# Mutating a minibinder against a tail assembly chaperone

Our target was a tail assembly chaperone from Caudoviricetes.

Target sequence: MTIPQPERETMTSTLIENINTEKQLALETLIEAKRLIVEKGWTKMSLIAPNGCMCALGGIVSATTGITTYEDLIREFGSSYGIFVRDNEYTDEAAIAAVDALRSVVATEHLDGDGDFRDIYRFNDTQPSEEPVLALFDRAIANLTKDA

Starting binder: SKKKKREERKEKREDYVPILIPIYNRLMELVNNGDLSIKEKFDKLLEFIKDQGQDDLADKLKERWDEAGIDPDDISLSDFPEFVYENLDEILQE

The predicted pose of the binder on its target:
């Protein structure tokens, strides 16, 4: 009648390992995305602009796909905007973890009840320069590493 | 699988990428023009698509715009390119 207790402990350990894996995916992705934005330049209103500049989401997409140009992004996904909104075409686990980490530190005026990836591009596209966007990445990275 | 679906769409897209690129470039010009309302941006985009010889594509995009019930005075500037990117590729995939 009694279920062995080792299965409960195993499930708890597996959940903890999955949470740590998601944090590591987010951390690695955010670091690479930030590096790409600094290297290529910042933009708004496009994931990757024709001149190669990237928005916050563009950096994440580039970090997880290896795509660094406007044309190649359009060839691969049909769009240089809103790719995450089309979940059935792009649902990268590391990209999702990175977006969630950014959303956890974005100011509440940019969060929407049905928002997800949209919260990040709405934040990005309302900024006057790259500096607040890079600061968002820094806050998310710091938040992910403070308990390491 | 999602990777297989994406590859199939990519293969089909190779036939019309040359149509998409000029239209998306025009969209970015319009999005960045602070003197135009969203209604004006959309109308100019349709005009450009027709100038490219893509009257059927323009008509179908207009149809989707009208069916969406979009109030051009109420849609955000960020959501306008989203509508265009979403619908042009979907129309051409059909």
């Amino acid at each position: 009648m009694t279920i062995p207790q080792p299965e409960r402990e195993t499930m708890t350990s597996t959940l903890i390992e999955n949470i740590n894996t998601e944090k590591q995916l987010a951390l690695e992705t955010l670091i690479e995305a930030k590096r790409l934005i600094v290297e290529k330049g910042w933009t708004k209103m496009s994931l990757i602009a024709p001149n190669g500049c990237m928005c916050a989401l563009g950096g994440i997409v580039s970090a997880t796909t290896g795509i660094t140009t406007y044309e190649d992004l359009i060839r691969e996904f049909g769009s240089s905007y809103g790719i995450f909104v089309r979940d059935n075409e792009y649902t990268d686990e590391a990209a999702i973890a990175a977006v969630d980490a950014l959303r956890s530190v974005v100011a509440t005026e940019h969060l929407d009840g049905d928002g997800d990836f949209r919260d990040i591009y709405r934040f990005n596209d309302t900024q006057p320069s790259e500096e607040p966007v890079l600061a968002l990445f820094d806050r998310a990275i710091a938040n992910l590493t403070k308990d390491a | 699988s999602k990777k297989k679906k994406r590859e199939e769409r990519k293969e089909k897209r190779e036939d019309y990428v040359p149509i998409l690129i000029p239209i998306y470039n025009r969209l970015m010009e319009l999005v960045n023009n602070g003197d135009l309302s969203i209604k004006e941006k959309f109308d100019k985009l349709l005009e450009f698509i027709k100038d490219q010889g893509q009257d059927d594509l323009a008509d179908k995009l207009k149809e989707r715009w009208d069916e969406a019930g979009i109030d051009p005075d109420d849609i955000s500037l960020s959501d306008f390119p989203e509508f265009v990117y979403e619908n042009l590729d979907e129309i051409l995939q059909e």

Every structure here was predicted, and every effect rests on a computed assessment of the interface rather than a measurement.

## The binder's first helix and outlying positions

The first trial mutated binder arginine 13 to tyrosine. The arginine had hydrogen-bonded to the backbone of the target's Arg75 and Glu76, and lain against Arg75, Phe77 and Gly78. Predicted affinity decreased, so the starting design remained our baseline. The tyrosine still covered the target's Glu76 to Gly78, but without the hydrogen bonds, suggesting that packing alone could not replace them.

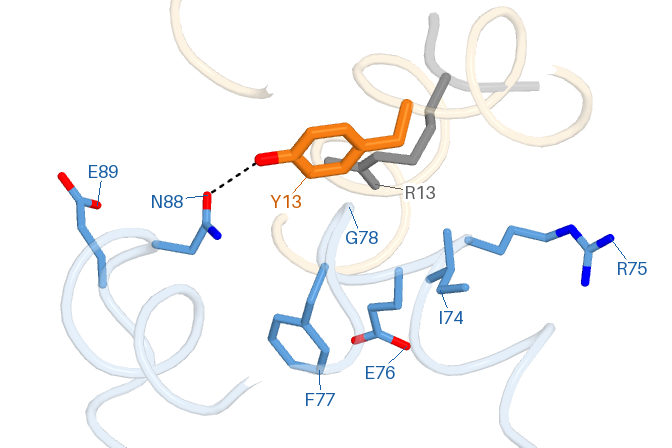
Arginine 13 to tyrosine, with the old side chain in gray, the new one in orange and target residues, including Arg75 to Gly78, in blue. Dashes in these pictures mark polar contacts in a single prediction; the discussion ignores those that don't recur across predictions.

Next came a pair of mutations, arginine 9 to lysine and arginine 13 to threonine. Binder Arg9 had no steady partner, while Arg13 held those backbone bonds. By the model, this variant was less likely to bind. The lysine only grazed the target's Tyr90, and the threonine scarcely reached its Ile74, Arg75 and Gly78. Losing the bonds was a plausible cause, though the lysine may have contributed.

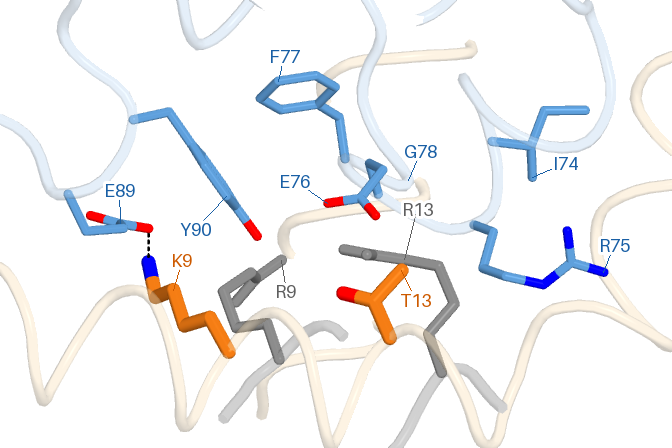
Arginine 9 to lysine and arginine 13 to threonine, with target Ile74 to Gly78, Glu89 and Tyr90.

Over in a binder loop, the third trial changed leucine 77 to lysine. The leucine had just brushed the target's Met45. Predicted affinity was essentially unchanged, and the mutation was not kept. Lysine brushed the same methionine, so this position probably contributed little at that stage.

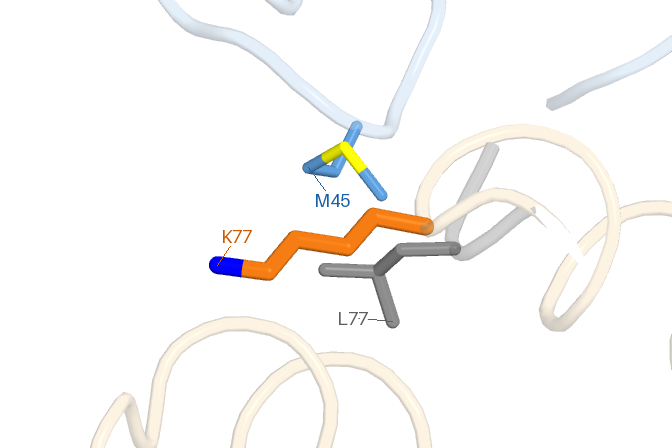
Leucine 77 to lysine, beside target Met45.

Back on the first helix, glutamate 7 to arginine came with lysine 10 to aspartate. Both old residues had sat near the target's Glu76, the glutamate as a like charge and the lysine in a salt bridge. The modelled interface deteriorated sharply. The arginine found no lasting contact, and the aspartate hardly met Glu76. Putting an acid in place of the bridging lysine likely outweighed any relief from repulsion, although neither mutation was tested alone.

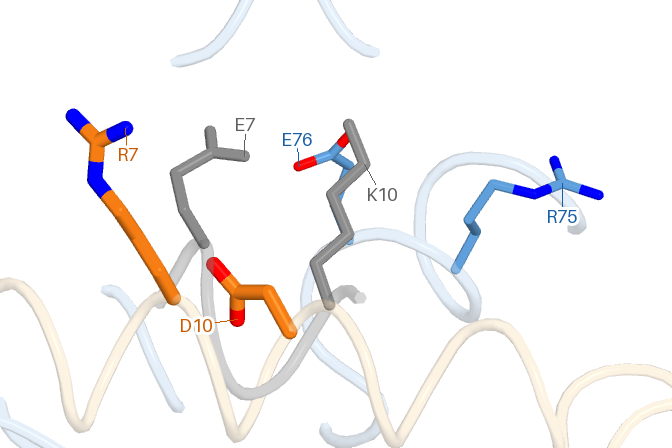
Glutamate 7 to arginine and lysine 10 to aspartate, with target Arg75 and Glu76.

The fifth trial combined lysine 10 to glutamate with aspartate 89 to histidine. The lysine had paired with the target's Glu76, and the aspartate, on the binder's fourth helix, had rested on target Gly78. This design was far less likely to bind, by the model. It could not be placed on the target with confidence, leaving no new contacts to read. Repulsion from Glu76 was one possibility, but the histidine could also have mattered.

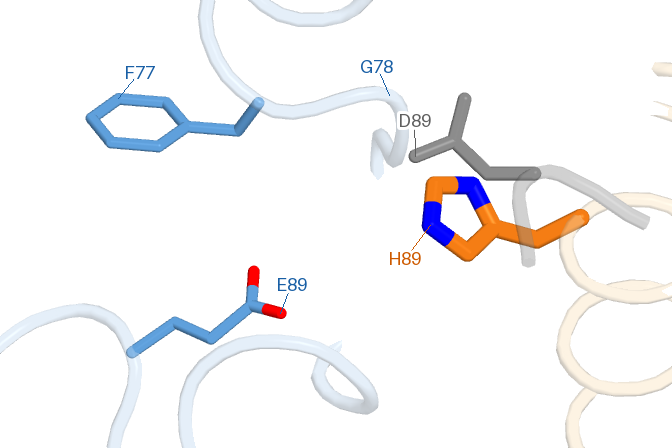
Aspartate 89 to histidine, with target Phe77, Gly78 and Glu89.

Then came arginine 13 to valine, on its own, again replacing the side chain bonded to the target's backbone. Predicted affinity fell steeply. Valine touched only the target's Ile74, and a short hydrocarbon presumably had neither the reach nor the hydrogen-bond donors for this site.

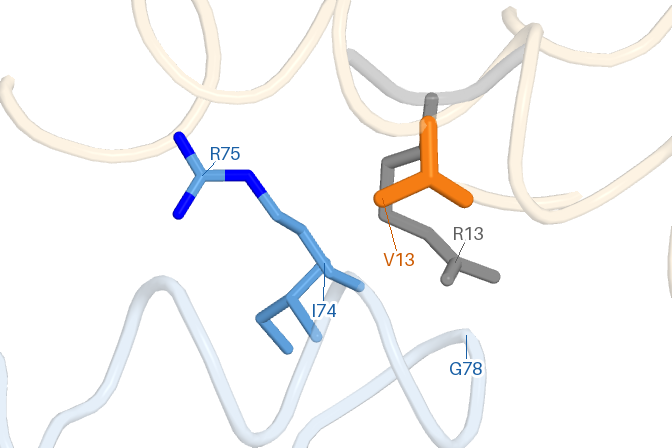
Arginine 13 to valine, with the old binder laid onto the new pose near target Ile74, Arg75 and Gly78.

What about arginine 13 to alanine, at that same contact with the backbone of target Arg75 and Glu76? Here too the decrease in predicted affinity was large. Alanine barely reached the target, and new contacts elsewhere, including a hydrogen bond from binder Asp89 to target Ser79, did not compensate. Every replacement, large or small, had lost the backbone bonds. Arginine probably suited this spot because a target helix ends here, and such ends expose carbonyl oxygens to a long, positively charged donor.

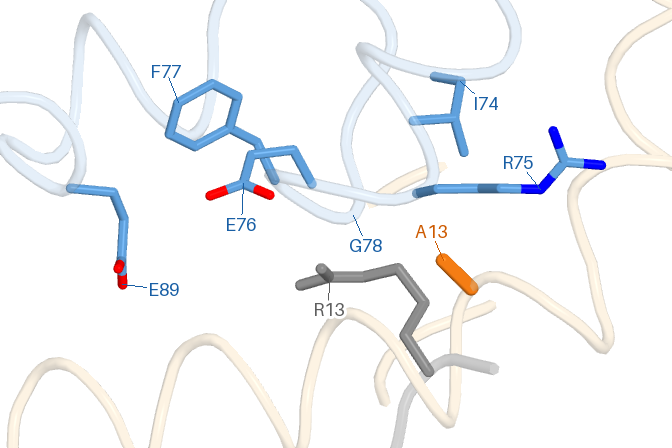
Arginine 13 to alanine, with target Ile74 to Gly78 and Glu89.

## The binder's fourth helix

With the starting design still the baseline, the eighth trial mutated tyrosine 85 to arginine. The tyrosine had lain across the target's Ser79, Ser80 and Tyr81. Predicted affinity increased, and this became the baseline. The arginine hydrogen-bonded to the backbone of target Met45, while its own backbone bonded to target Ser79. Farther away, the start of the binder's first helix gained contacts with the target's Asn88 and Glu89. A long donor reaching a loop backbone seemed the likely benefit, perhaps helped by a shift in how the binder sat.

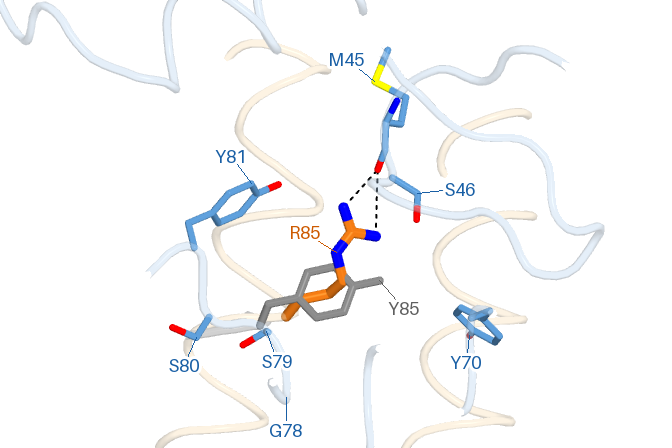
Tyrosine 85 to arginine, with target residues including Met45, Ser46 and Ser79 to Tyr81.

On that background, asparagine 32 to alanine arrived with glutamate 82 to phenylalanine. The asparagine had made no consistent contact; the glutamate had hydrogen-bonded to the target's Tyr81 and leaned on its Tyr81 and Tyr121. The modelled interface improved, and both mutations were carried forward. The phenylalanine nestled among target Tyr81, Phe117, Arg118 and Tyr121, while the alanine stayed out of steady contact. This largely aromatic patch probably preferred a ring to a carboxylate, though an indirect effect of the alanine could not be excluded.

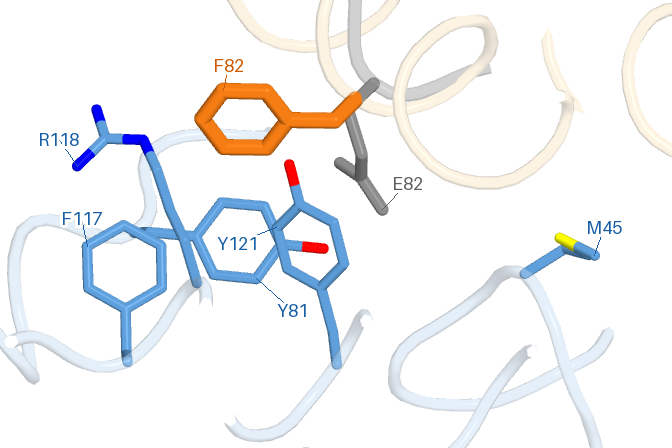
Glutamate 82 to phenylalanine, with target Met45, Tyr81, Phe117, Arg118 and Tyr121.

## Across both contact helices

The tenth trial paired arginine 6 to phenylalanine with valine 17 to lysine. The arginine had rested on the target's Glu89 and Tyr90, and the valine on its Arg75. The model made binding much less likely, and the baseline stood. The phenylalanine met target Phe77 and Tyr90, but the lysine only skimmed target Glu71, Ile74 and Arg75. Trading a compact nonpolar contact for a positive charge beside Arg75 may have been costly, but the two mutations were not separated.

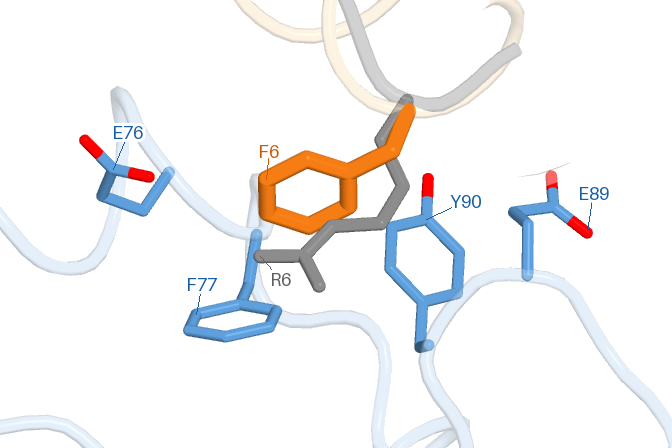
Arginine 6 to phenylalanine, with target Glu76, Phe77, Glu89 and Tyr90.

Arginine 85 to methionine followed. In the baseline, this arginine bonded to the backbone of the target's Met45 and touched its Ser46 and Ser79. Predicted affinity went down. Methionine made a backbone hydrogen bond to target Ser79, but its side chain had no donor for Met45. That supported the idea that arginine's polar tip mattered here, beyond its length.

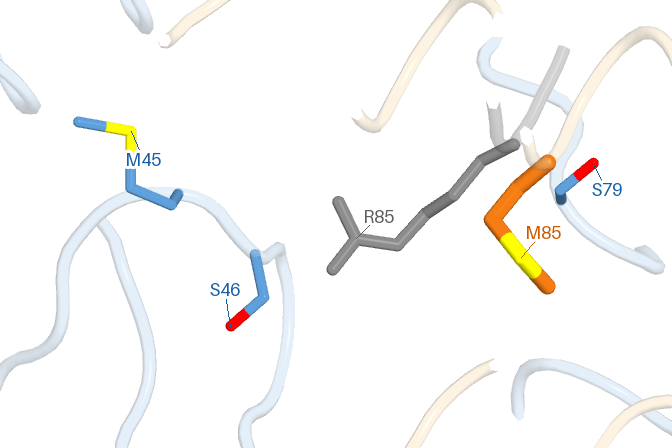
Arginine 85 to methionine, with target Met45, Ser46 and Ser79.

The twelfth trial changed phenylalanine 82 to leucine, where the ring had sat among the target's Tyr81, Phe117, Arg118 and Tyr121. The modelled interface deteriorated. Leucine kept the tyrosines but no longer reached Phe117 or Arg118. Being hydrophobic was apparently not enough, and the broader ring seemed to cover the patch better.

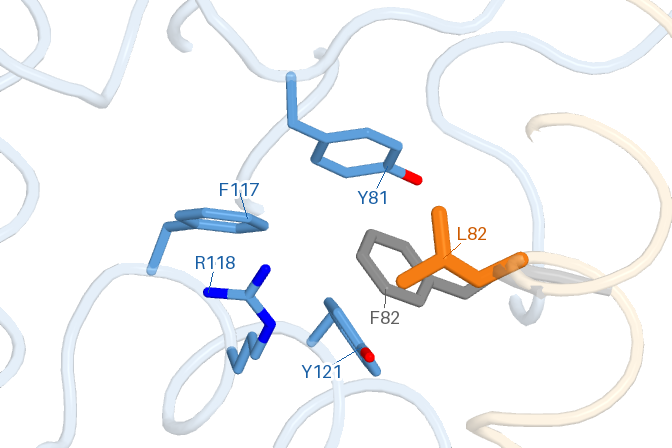
Phenylalanine 82 to leucine, with target Tyr81, Phe117, Arg118 and Tyr121.

Next, leucine 20 to phenylalanine was combined with aspartate 89 to histidine. The leucine had lightly touched the target's Ile74, and the aspartate had sat against its Gly78. A large decrease in predicted affinity followed. Yet both new residues made more contact, the phenylalanine with target Tyr70 and Ile74, and the histidine with target Ile74, Gly78 and Ser79. Meanwhile binder Tyr24 lost its packing against Ile74, and binder Lys5 and Lys10 lost packing too. Crowding may have displaced useful neighbours, but the contacts gave no clear explanation.

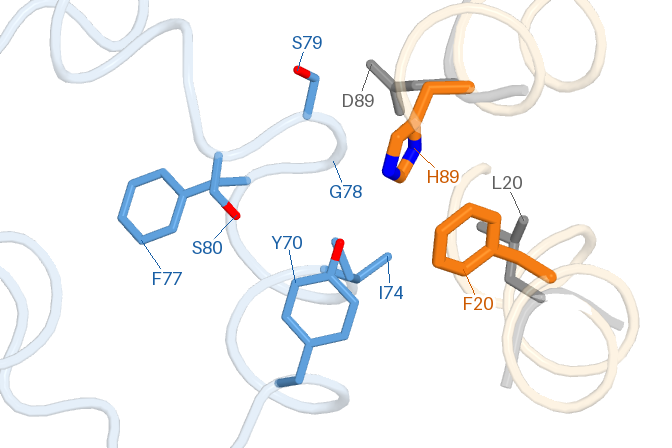
Leucine 20 to phenylalanine and aspartate 89 to histidine, with target Tyr70, Ile74 and Phe77 to Ser80.

The fourteenth trial mutated glutamate 14 to methionine. The glutamate had both lain against the target's Arg75 and formed a salt bridge with it. The variant was less likely to bind, according to the model. Methionine preserved the packing, and no other contacts changed, which pointed to the charge pairing as the useful part.

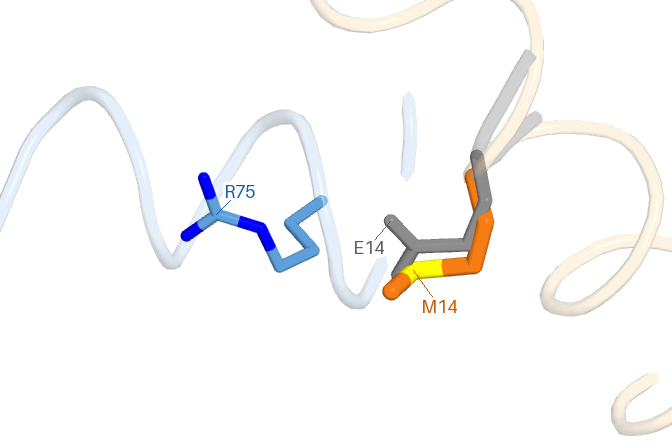
Glutamate 14 to methionine, beside target Arg75.

Then arginine 9 to lysine was tried with aspartate 89 to lysine. By now the arginine had a salt bridge to the target's Glu89 and touched its Tyr90, while the aspartate still rested on target Gly78. Predicted affinity decreased, leaving the baseline as it was. Binder Lys9 kept the bridge but lost Tyr90, and binder Lys89 kept Gly78 and added a hydrogen bond to target Ser80. Elsewhere, binder Asn25 lost a hydrogen bond to target Tyr70. Arginine's flat tip may have offered packing that lysine could not, though either mutation could have been responsible.

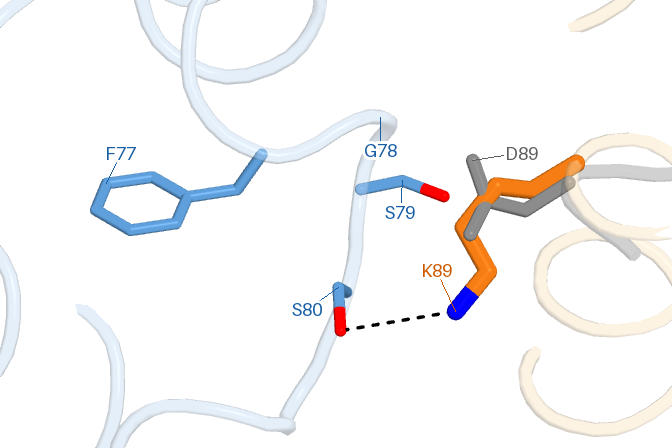
Aspartate 89 to lysine, with target Phe77 to Ser80.

The sixteenth trial joined arginine 6 to tyrosine with methionine 28 to leucine. The arginine had contacted the target's Glu89 and Tyr90, and the methionine its Ser46. The modelled interface improved, and both mutations were kept. The tyrosine lay against target Glu76, Phe77, Glu89 and Tyr90 and hydrogen-bonded to Glu76, a bond the earlier phenylalanine had not made. The leucine fitted against target Met45, Ser46 and Pro50. Fuller packing at either site, or the new bond, could have explained the gain.

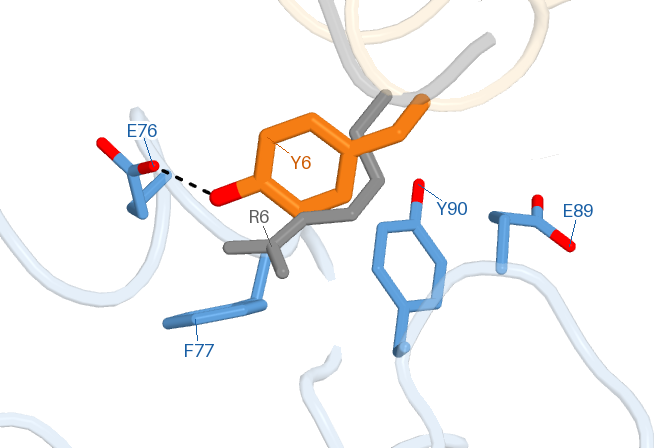
Arginine 6 to tyrosine, with target Glu76, Phe77, Glu89 and Tyr90.

## The interface as a whole

That trial gave the best design of the run, with binder Tyr6, Leu28, Ala32, Phe82 and Arg85 in place of the starting residues. Its interface was confidently predicted, and by the model it was far more likely to bind than the start.

Final binder: SKKKKYEERKEKREDYVPILIPIYNRLLELVANGDLSIKEKFDKLLEFIKDQGQDDLADKLKERWDEAGIDPDDISLSDFPFFVRENLDEILQE

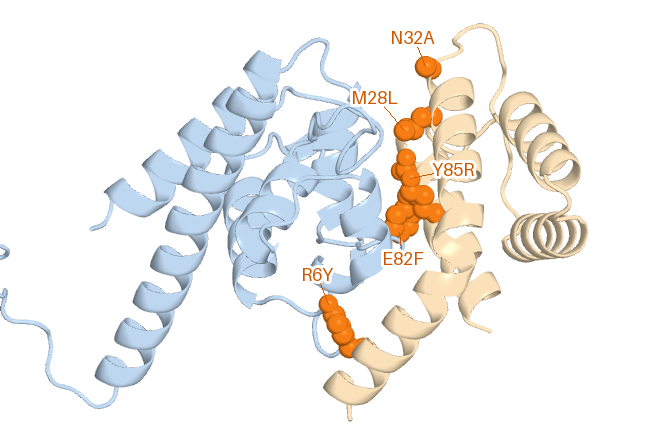
The final complex, with the target in pale blue, the binder in pale orange and the side chains that differ from the start as orange spheres.

So what did this target want? On the binder's first helix, the predictions favored arginine at 13, bonding to the target's backbone around Arg75 and Glu76. They favored complementary charges beside it: glutamate at 14 for target Arg75 and, judging from paired mutations, lysine at 10 for target Glu76 and arginine at 9 for target Glu89. Tyrosine at 6 and leucine at 28 were favored together, supplying a hydrogen-bonding ring and compact nonpolar packing. On the fourth helix, the preferences were an aromatic ring at 82 for the patch around target Tyr81 and Tyr121, and arginine at 85 to reach the backbone of target Met45.

The predictions argued against replacing binder Arg13, Glu14 or Arg85 with side chains that merely packed, and against shrinking Phe82. With less certainty, since these changes came only in pairs, they also disfavored an acid at binder position 10, lysine at 17, a bulky ring at 20, and histidine or lysine at 89.